# A minibinder for ADP-ribosylation factor-like protein 2-binding protein

The starting design is a 94-residue minibinder that lays its fourth helix across ADP-ribosylation factor-like protein 2-binding protein from Polyphaga, possibly represented here by a single domain. All structures and outcomes are computed predictions, with no affinity measurements behind them.

Target sequence: MCKNQSVINCDIVIGYIEEIIMDTTFVEILTSFMEKYWKHFDSDEENKLIYSDIFYSYQETIEKYIEKKLMEKIDNFSMKNFEEELIERRTELDGEIFEILATFSDFLEFKEMFLDYKRMKEGSSIDFSEDLLVKKCAPDTVQ

Starting binder: SMSYEEFRAKYSFEPFVEKLREFRRRYRRGEVRLETREEAELLLALREFERLEAEGMSTEEALRVAHRRYRRRGLRRYLRRRLGLPPLPIFLRQ

Here is the predicted structure of the unmutated complex.
Amino acid sequence: MCKNQSVINCDIVIGYIEEIIMDTTFVEILTSFMEKYWKHFDSDEENKLIYSDIFYSYQETIEKYIEKKLMEKIDNFSMKNFEEELIERRTELDGEIFEILATFSDFLEFKEMFLDYKRMKEGSSIDFSEDLLVKKCAPDTVQ
Amino acid sequence: SMSYEEFRAKYSFEPFVEKLREFRRRYRRGEVRLETREEAELLLALREFERLEAEGMSTEEALRVAHRRYRRRGLRRYLRRRLGLPPLPIFLRQ
């Protein structure tokens, strides 16, 4: 009984999350994080302990915003219940939400975002072309 | 900047399947030069689809998985552009 309702709710939640992350306010949240912390990041050092603290805060901020917006769109929405359903039902249908959430869970992508922002702030030119950025390498190559 | 409705239309399942099928045909004929980001992304989707089928997944389910990951890459590119950042590099194994 609950499993069928959970599948339908997951599809609806997935659609809303995509809409939320395309929202201008969401972009402003990410930009504010980069503006606040970009100076702490260095490309020529091992990962600093502070990166983990900033990363944790970043993920928490994103989760709170997404939860807030979902509660506005879905009556009686519970992020806790939704997360519990994802853990219980790790099927192909639930895989889509994990792919979306993984966008913000990858530490290396997080670090690259801040380093790119730092390069922009320091006056380096940034190529926004649709030109191919293809690297032919083994998966264990450091970026 | 593209709206969610525009993104949904561009990255919907049926157009993806049509693109992937045409891409596969061109790729098998040696007609793909891998000069654009879209070509690289379609190759990643094709490789994912074929791997999943080879592992025993149904054609429909394998297409759905490949589509979701292709769409996720499109979403990441869109978000980085809105942040004023270059797109992330694509890694292709030979």

Arginines along the binder's helix 4 pair with target carboxylates, including Glu18, Glu99, Glu109 and Asp116, while its leucines meet target Ile21, Met22, Leu30 and Met34. From binder helix 1, Tyr4 and Phe7 also reach target Met22. After helix 4, the binder's tail crosses target Asp116 and runs alongside the target loop at Leu133 to Lys136.

## Where helix 4 meets the tail

The first variant puts phenylalanine in place of Leu85, a binder residue just past helix 4 that nestles among target Met34, Met113, Asp116 and Tyr117. It ranks far lower than the parent sequence, the best design so far. No reliable binding mode emerges, so new contacts cannot be assigned. The rigid ring may be too large for the space leucine fills.

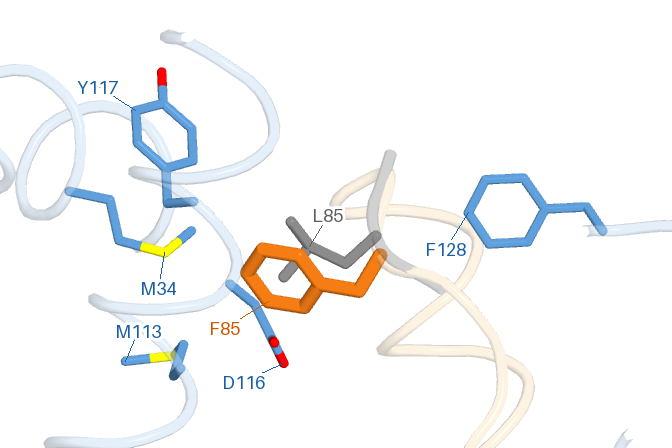
Phenylalanine (orange) in place of binder Leu85 (gray), with target Met34, Met113, Asp116 and Tyr117 in blue. Throughout, dashed lines are the polar contacts of just the one model drawn; the text counts only contacts that most of the models share.

Valine in place of Leu85 offers the same target pocket a smaller side chain. The predicted loss is large, and the binder's placement is again uncertain. Valine is shorter and branches nearer the backbone, so the two variants suggest that this site depends on leucine's reach and shape as well as its hydrophobicity.

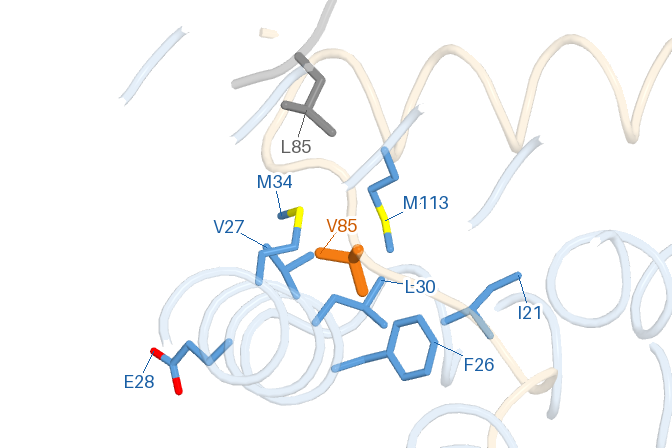
Valine in place of Leu85, overlaid on the parent's pose near target Leu30, Met34 and Met113.

The next variant has asparagine in place of Arg80, glutamine in place of Arg82, alanine in place of Pro86 and glutamine in place of Leu88. In helix 4, Arg80 forms a salt bridge with target Asp116, while Arg82 touches target Val27 and hydrogen-bonds to Thr24 and the Met22 backbone. In the tail, Pro86 rests against target Asp116 and Ile126, and Leu88 against target Glu109. Predicted affinity is much lower, with no dependable complex. Disturbing several neighboring contacts probably loosens this junction, but no single mutation can be blamed.

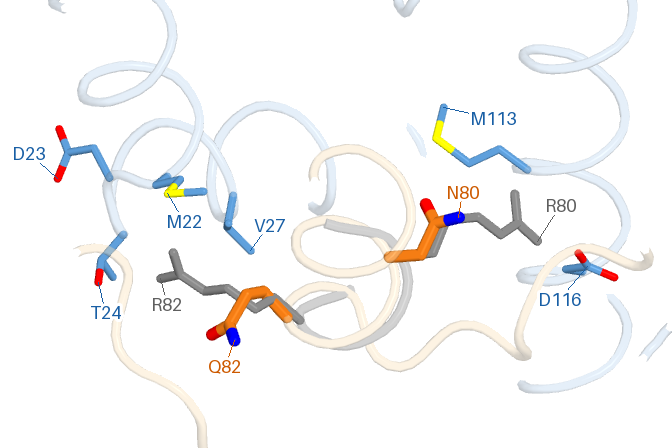
Glutamine in place of Arg82 and asparagine in place of Arg80, overlaid on the parent's pose beside target Thr24, Val27 and Asp116.

Valine in place of Arg81 comes with phenylalanine in place of Leu83. The arginine pairs with target Glu130, and the leucine lies against target Leu30 and Met34. This variant ranks far lower and finds no convincing orientation. The missing charge, valine's weak helix preference or crowding by the ring could each contribute.

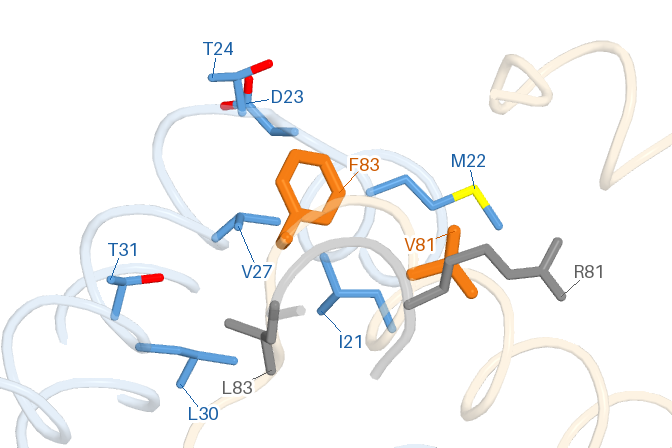
Phenylalanine in place of Leu83 and valine in place of Arg81, superposed on the parent's pose near target Val27, Leu30 and Thr31.

Tyrosine in place of Arg82 changes only the residue facing target Met22, Thr24 and Val27. The result is a large predicted loss. Without a trustworthy complex the cause is unclear, though a stiff aromatic ring may fit poorly where a flexible chain can bend along the surface.

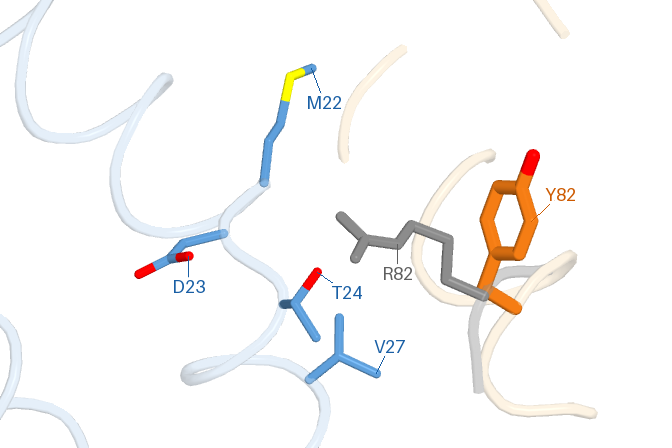
Tyrosine in place of Arg82, overlaid on the parent's pose with target Met22, Thr24 and Val27.

Another variant combines lysine in place of Arg82, at that same site, with isoleucine in place of Arg77, a helix 4 residue that only grazes target Glu130. It ranks lower. Lys82 keeps the contact with target Val27 but lacks arginine's hydrogen bonds, and Ile77 makes no lasting contact. Elsewhere, binder Arg72 meets target Glu96 and binder Leu88 leaves target Glu109. The lost contacts may matter, although the two mutations' effects cannot be separated.

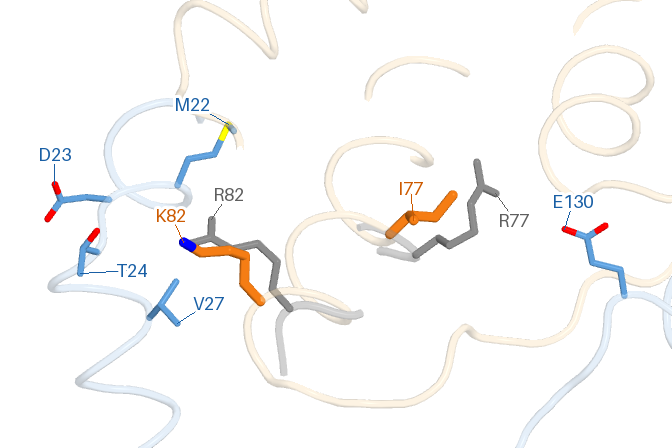
Lysine in place of Arg82 and isoleucine in place of Arg77, with target Met22, Thr24, Val27 and Glu130.

A more scattered set places isoleucine in place of Thr36, glutamate in place of Val65, leucine in place of Arg80 and tyrosine in place of Leu92. Loop residue Thr36 brushes target Leu132, Val65 in helix 4 has no regular partner, Arg80 pairs with target Asp116, and tail residue Leu92 touches target Val134. Predicted affinity is far lower, and the docking is unresolved. Removing a positive charge while adding a negative one plausibly suits this acidic surface poorly.

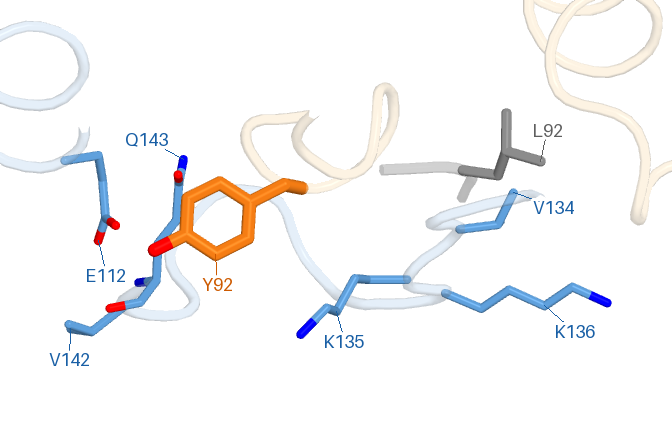
Tyrosine in place of Leu92, superposed on the parent's pose beside target Val134, Lys135 and Lys136.

Next come asparagine in place of Val65, lysine in place of Arg68, threonine in place of Leu83 and asparagine in place of Gly84. Val65 is unengaged, Arg68 leans on target Glu96, Leu83 covers target Leu30 and Met34, and Gly84 skims target Met120 and Phe128. The variant ranks far lower, without a well-defined binding mode. Threonine may cover the hydrophobic patch poorly, or the helix exit may need glycine's flexibility.

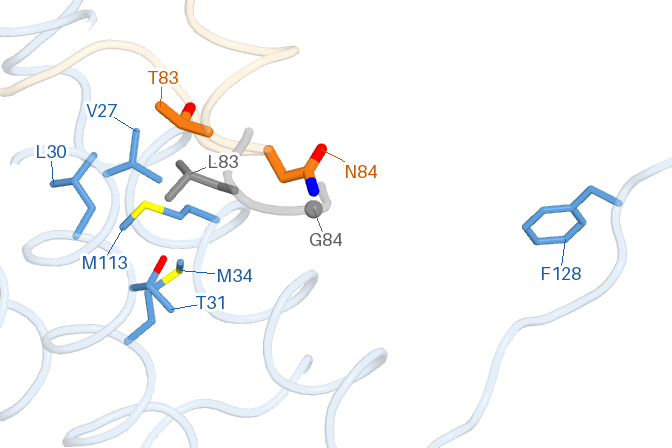
Threonine in place of Leu83 and asparagine in place of Gly84, with target Leu30, Met34 and Phe128.

In the tail, tryptophan in place of Pro87 accompanies isoleucine in place of Arg93. The proline sits against target Leu133, while the arginine scarcely reaches target Cys137. A large predicted loss follows, leaving no reliable contacts to inspect. Exchanging proline's backbone restraint for a bulky indole could redirect the tail, though the second mutation may share responsibility.

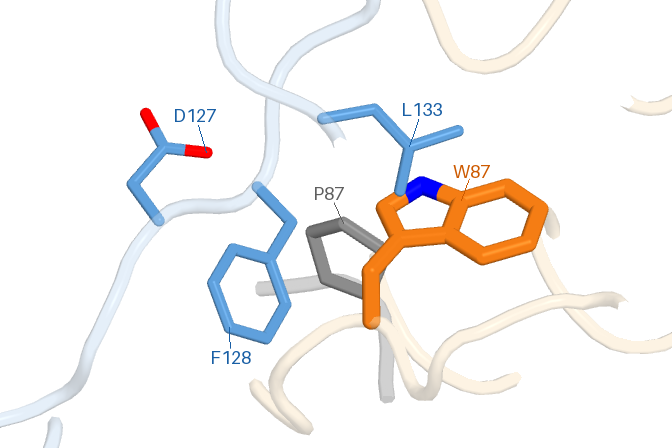
Tryptophan in place of Pro87, with target Asp127, Phe128 and Leu133.

## Helix 4 and the acidic surface

The parent sequence is still the starting design. Arginine in place of Glu61 reverses the charge of a helix 4 residue with no consistent target contact. This variant ranks higher and becomes the parent sequence. Arg61 forms a salt bridge with target Asp94, so the likely benefit is attraction where like charges previously faced each other. The predicted gain comes despite binder Arg72 losing its salt bridge to target Glu99, binder Ile90 its backbone hydrogen bond to target Leu133, and binder Leu92 its packing against target Val134.

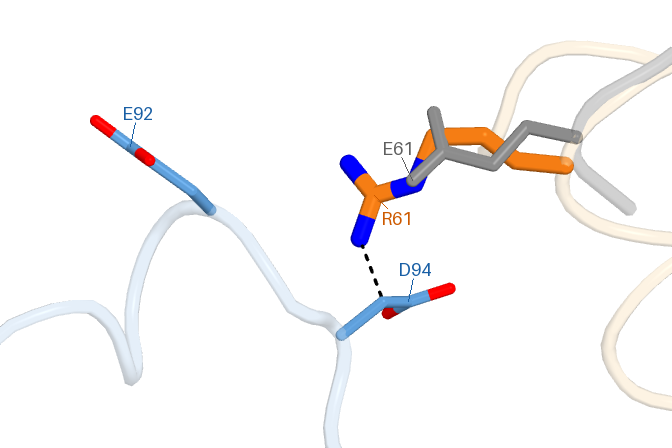
Arginine in place of Glu61, with target Glu92 and Asp94.

On this background, a variant carries asparagine in place of Leu34, lysine in place of Glu35, histidine in place of Arg68 and glutamine in place of Arg71. The first two are loop residues that lightly touch the target around Leu133. Arg68 pairs with target Asp94 and Glu96, and Arg71 with target Glu18. Predicted affinity is lower. His68 still touches Glu96 but forms no salt bridge, and Gln71 hardly reaches Glu18. Binder Tyr4 also loses a hydrogen bond to target Glu18, and binder Arg81 its pairing with target Glu130. Weaker charge complementarity is a reasonable explanation.

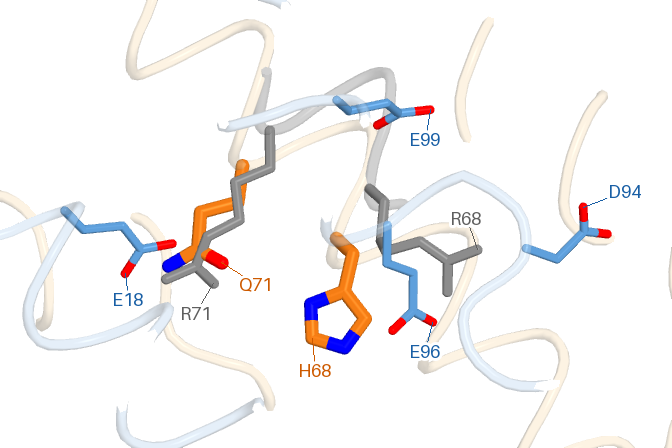
Histidine in place of Arg68 and glutamine in place of Arg71, with target Glu18, Asp94 and Glu96.

## The target loop and the hydrophobic patch

Lysine in place of Pro89 and isoleucine in place of Leu92 both alter the binder's tail. Pro89 has no stable partner, while Leu92 shares a backbone hydrogen bond with target Val134. The pair gives a predicted gain, and both are carried forward. Lys89 and binder Pro87 now touch target Asp131. Ile92 lies against target Val134 and makes backbone hydrogen bonds with target Leu133 and Lys135, although binder Arg81 loses its salt bridge to target Glu130. Isoleucine's preference for extended backbones, or the removal of proline, may encourage this strand-like pairing.

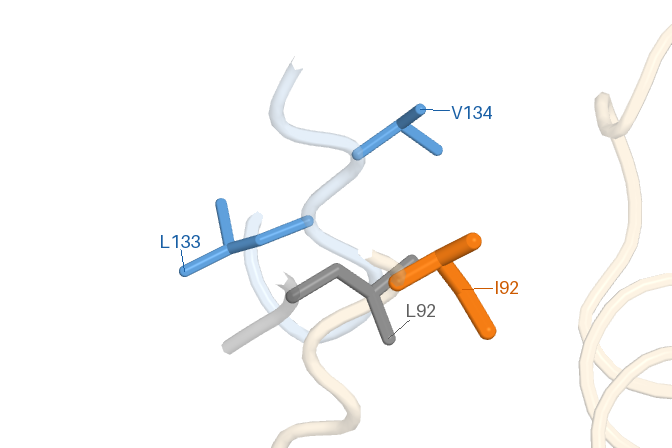
Isoleucine in place of Leu92, with target Leu133 and Val134.

Glutamate in place of Leu83 changes the side chain over target Leu30 and Met34. The variant ranks far lower and has no credible docked arrangement. A carboxylate here would probably have to shed water without gaining a polar partner.

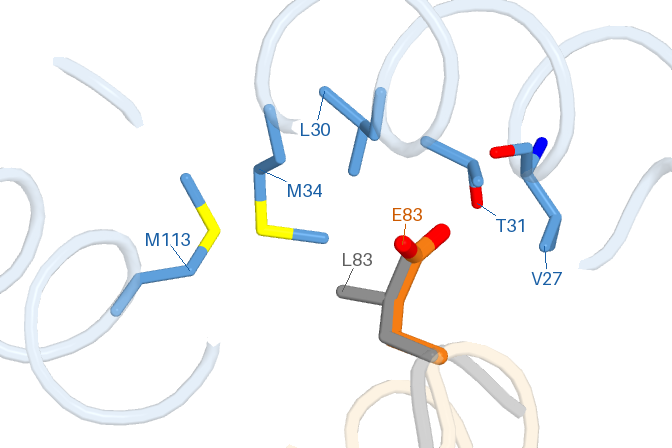
Glutamate in place of Leu83, overlaid on the parent's pose near target Val27, Leu30 and Met34.

The following variant has tyrosine in place of both Arg37 and Phe91, and alanine in place of both Arg72 and Arg82. Arg37, in helix 3, grazes target Asp131, and Phe91 lies along target Leu133 and Lys135. Arg72 pairs with target Glu18 and touches Ile100, while Arg82 now contacts only target Val27. The ranking is essentially unchanged, and the parent sequence stays. Tyr37 meets target Glu130 and Leu132, Ala72 touches target Glu99, Ala82 retains Val27, and Tyr91 keeps only Lys135. Binder Pro87 leaves target Asp131. New packing may offset the losses, and in this setting position 82 apparently manages without arginine.

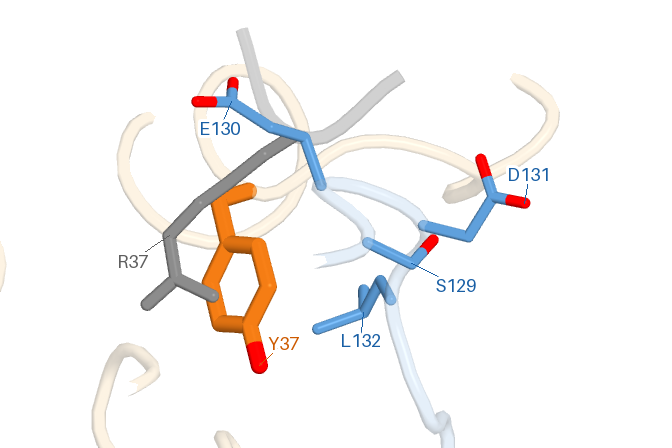
Tyrosine in place of Arg37, with target Glu130, Asp131 and Leu132.

Aspartate in place of Pro86 alters a tail residue resting on target Asp116, Ile126 and Phe128. Predicted affinity is much lower, and the binder cannot be placed with confidence. Repulsion from Asp116 and the loss of proline's rigid, nonpolar ring are both plausible causes.

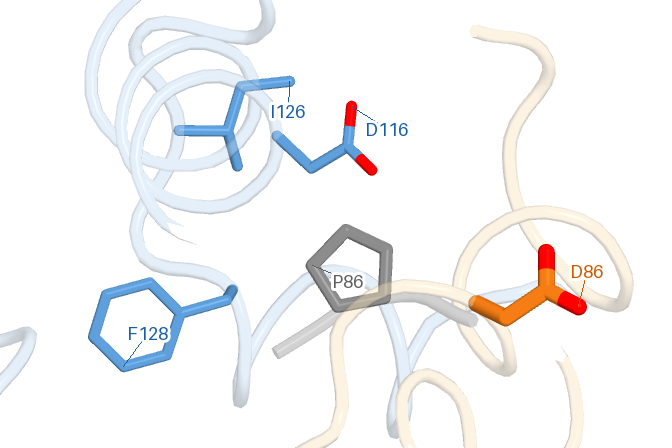
Aspartate in place of Pro86, with target Asp116, Ile126 and Phe128.

Another combination puts tyrosine in place of Arg37, Arg77 and Phe91, with alanine in place of Tyr78. Arg37 brushes target Asp131, Arg77 has no persistent contact, Tyr78 in helix 4 touches target Met22, and Phe91 meets target Leu133 and Lys135. This variant ranks higher, and all its mutations are kept. Ala78 still touches Met22, but none of the new tyrosines engages the target steadily. Binder Arg68 gains packing against target Glu99 and binder Arg82 against target Met22, while binder Leu83 trades target Met34 for Val27. The smaller residue at 78 might let helix 4 settle differently, but the contacts do not clearly explain the predicted gain.

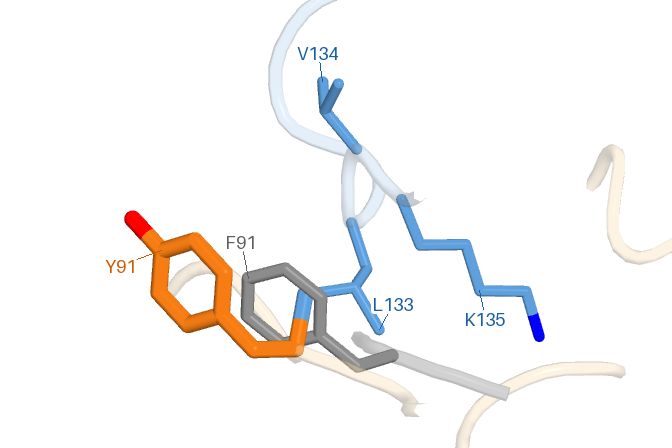
Tyrosine in place of Phe91, with target Leu133, Val134 and Lys135.

## The whole interface

That variant is the best overall and ranks far higher than the starting design. It carries the new residues Tyr37, Arg61, Tyr77, Ala78, Lys89, Tyr91 and Ile92.

Final binder: SMSYEEFRAKYSFEPFVEKLREFRRRYRRGEVRLETYEEAELLLALREFERLEAEGMSTERALRVAHRRYRRRGLRYALRRRLGLPPLKIYIRQ

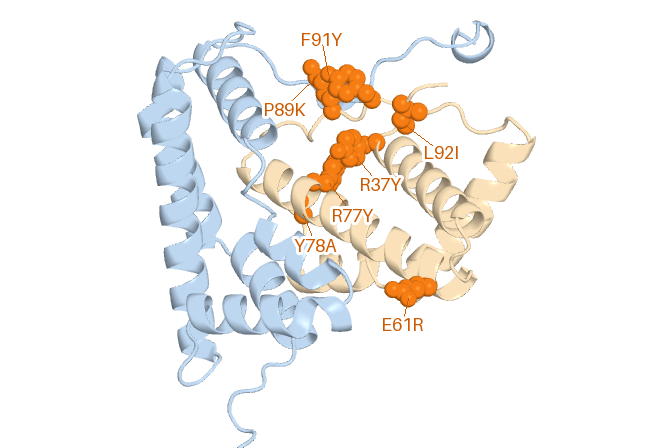
The final complex, with the target pale blue, the binder pale orange and side chains that differ from the start as orange spheres.

The final interface is modelled with confidence, although the earlier contacts of binder Arg61, Lys89 and Ile92 are not among its steady ones, so their roles remain tentative.

The predictions favor a positively charged helix with a hydrophobic stripe. Binder arginines at 68, 69, 71, 72, 76 and 80 complement target Glu18, Glu96, Glu99, Glu109 and Asp116, and arginine is preferred over glutamate at 61. Binder Leu75, Leu79 and Leu83 cover the nonpolar surface around target Ile21, Val27 and Leu30, with aromatic Tyr4 and Phe7 against target Met22. Beyond the helix, the predictions favor leucine at 85, proline at 86 and probably 87, and a tail whose backbone can pair with the target near Leu133. Alanine is tolerated at 72, 78 and 82 in the combinations tried. The clearest things to avoid in the binder are negative charge at 83 or 86, tyrosine at 82, and either a bulky ring or a shorter branched side chain at 85.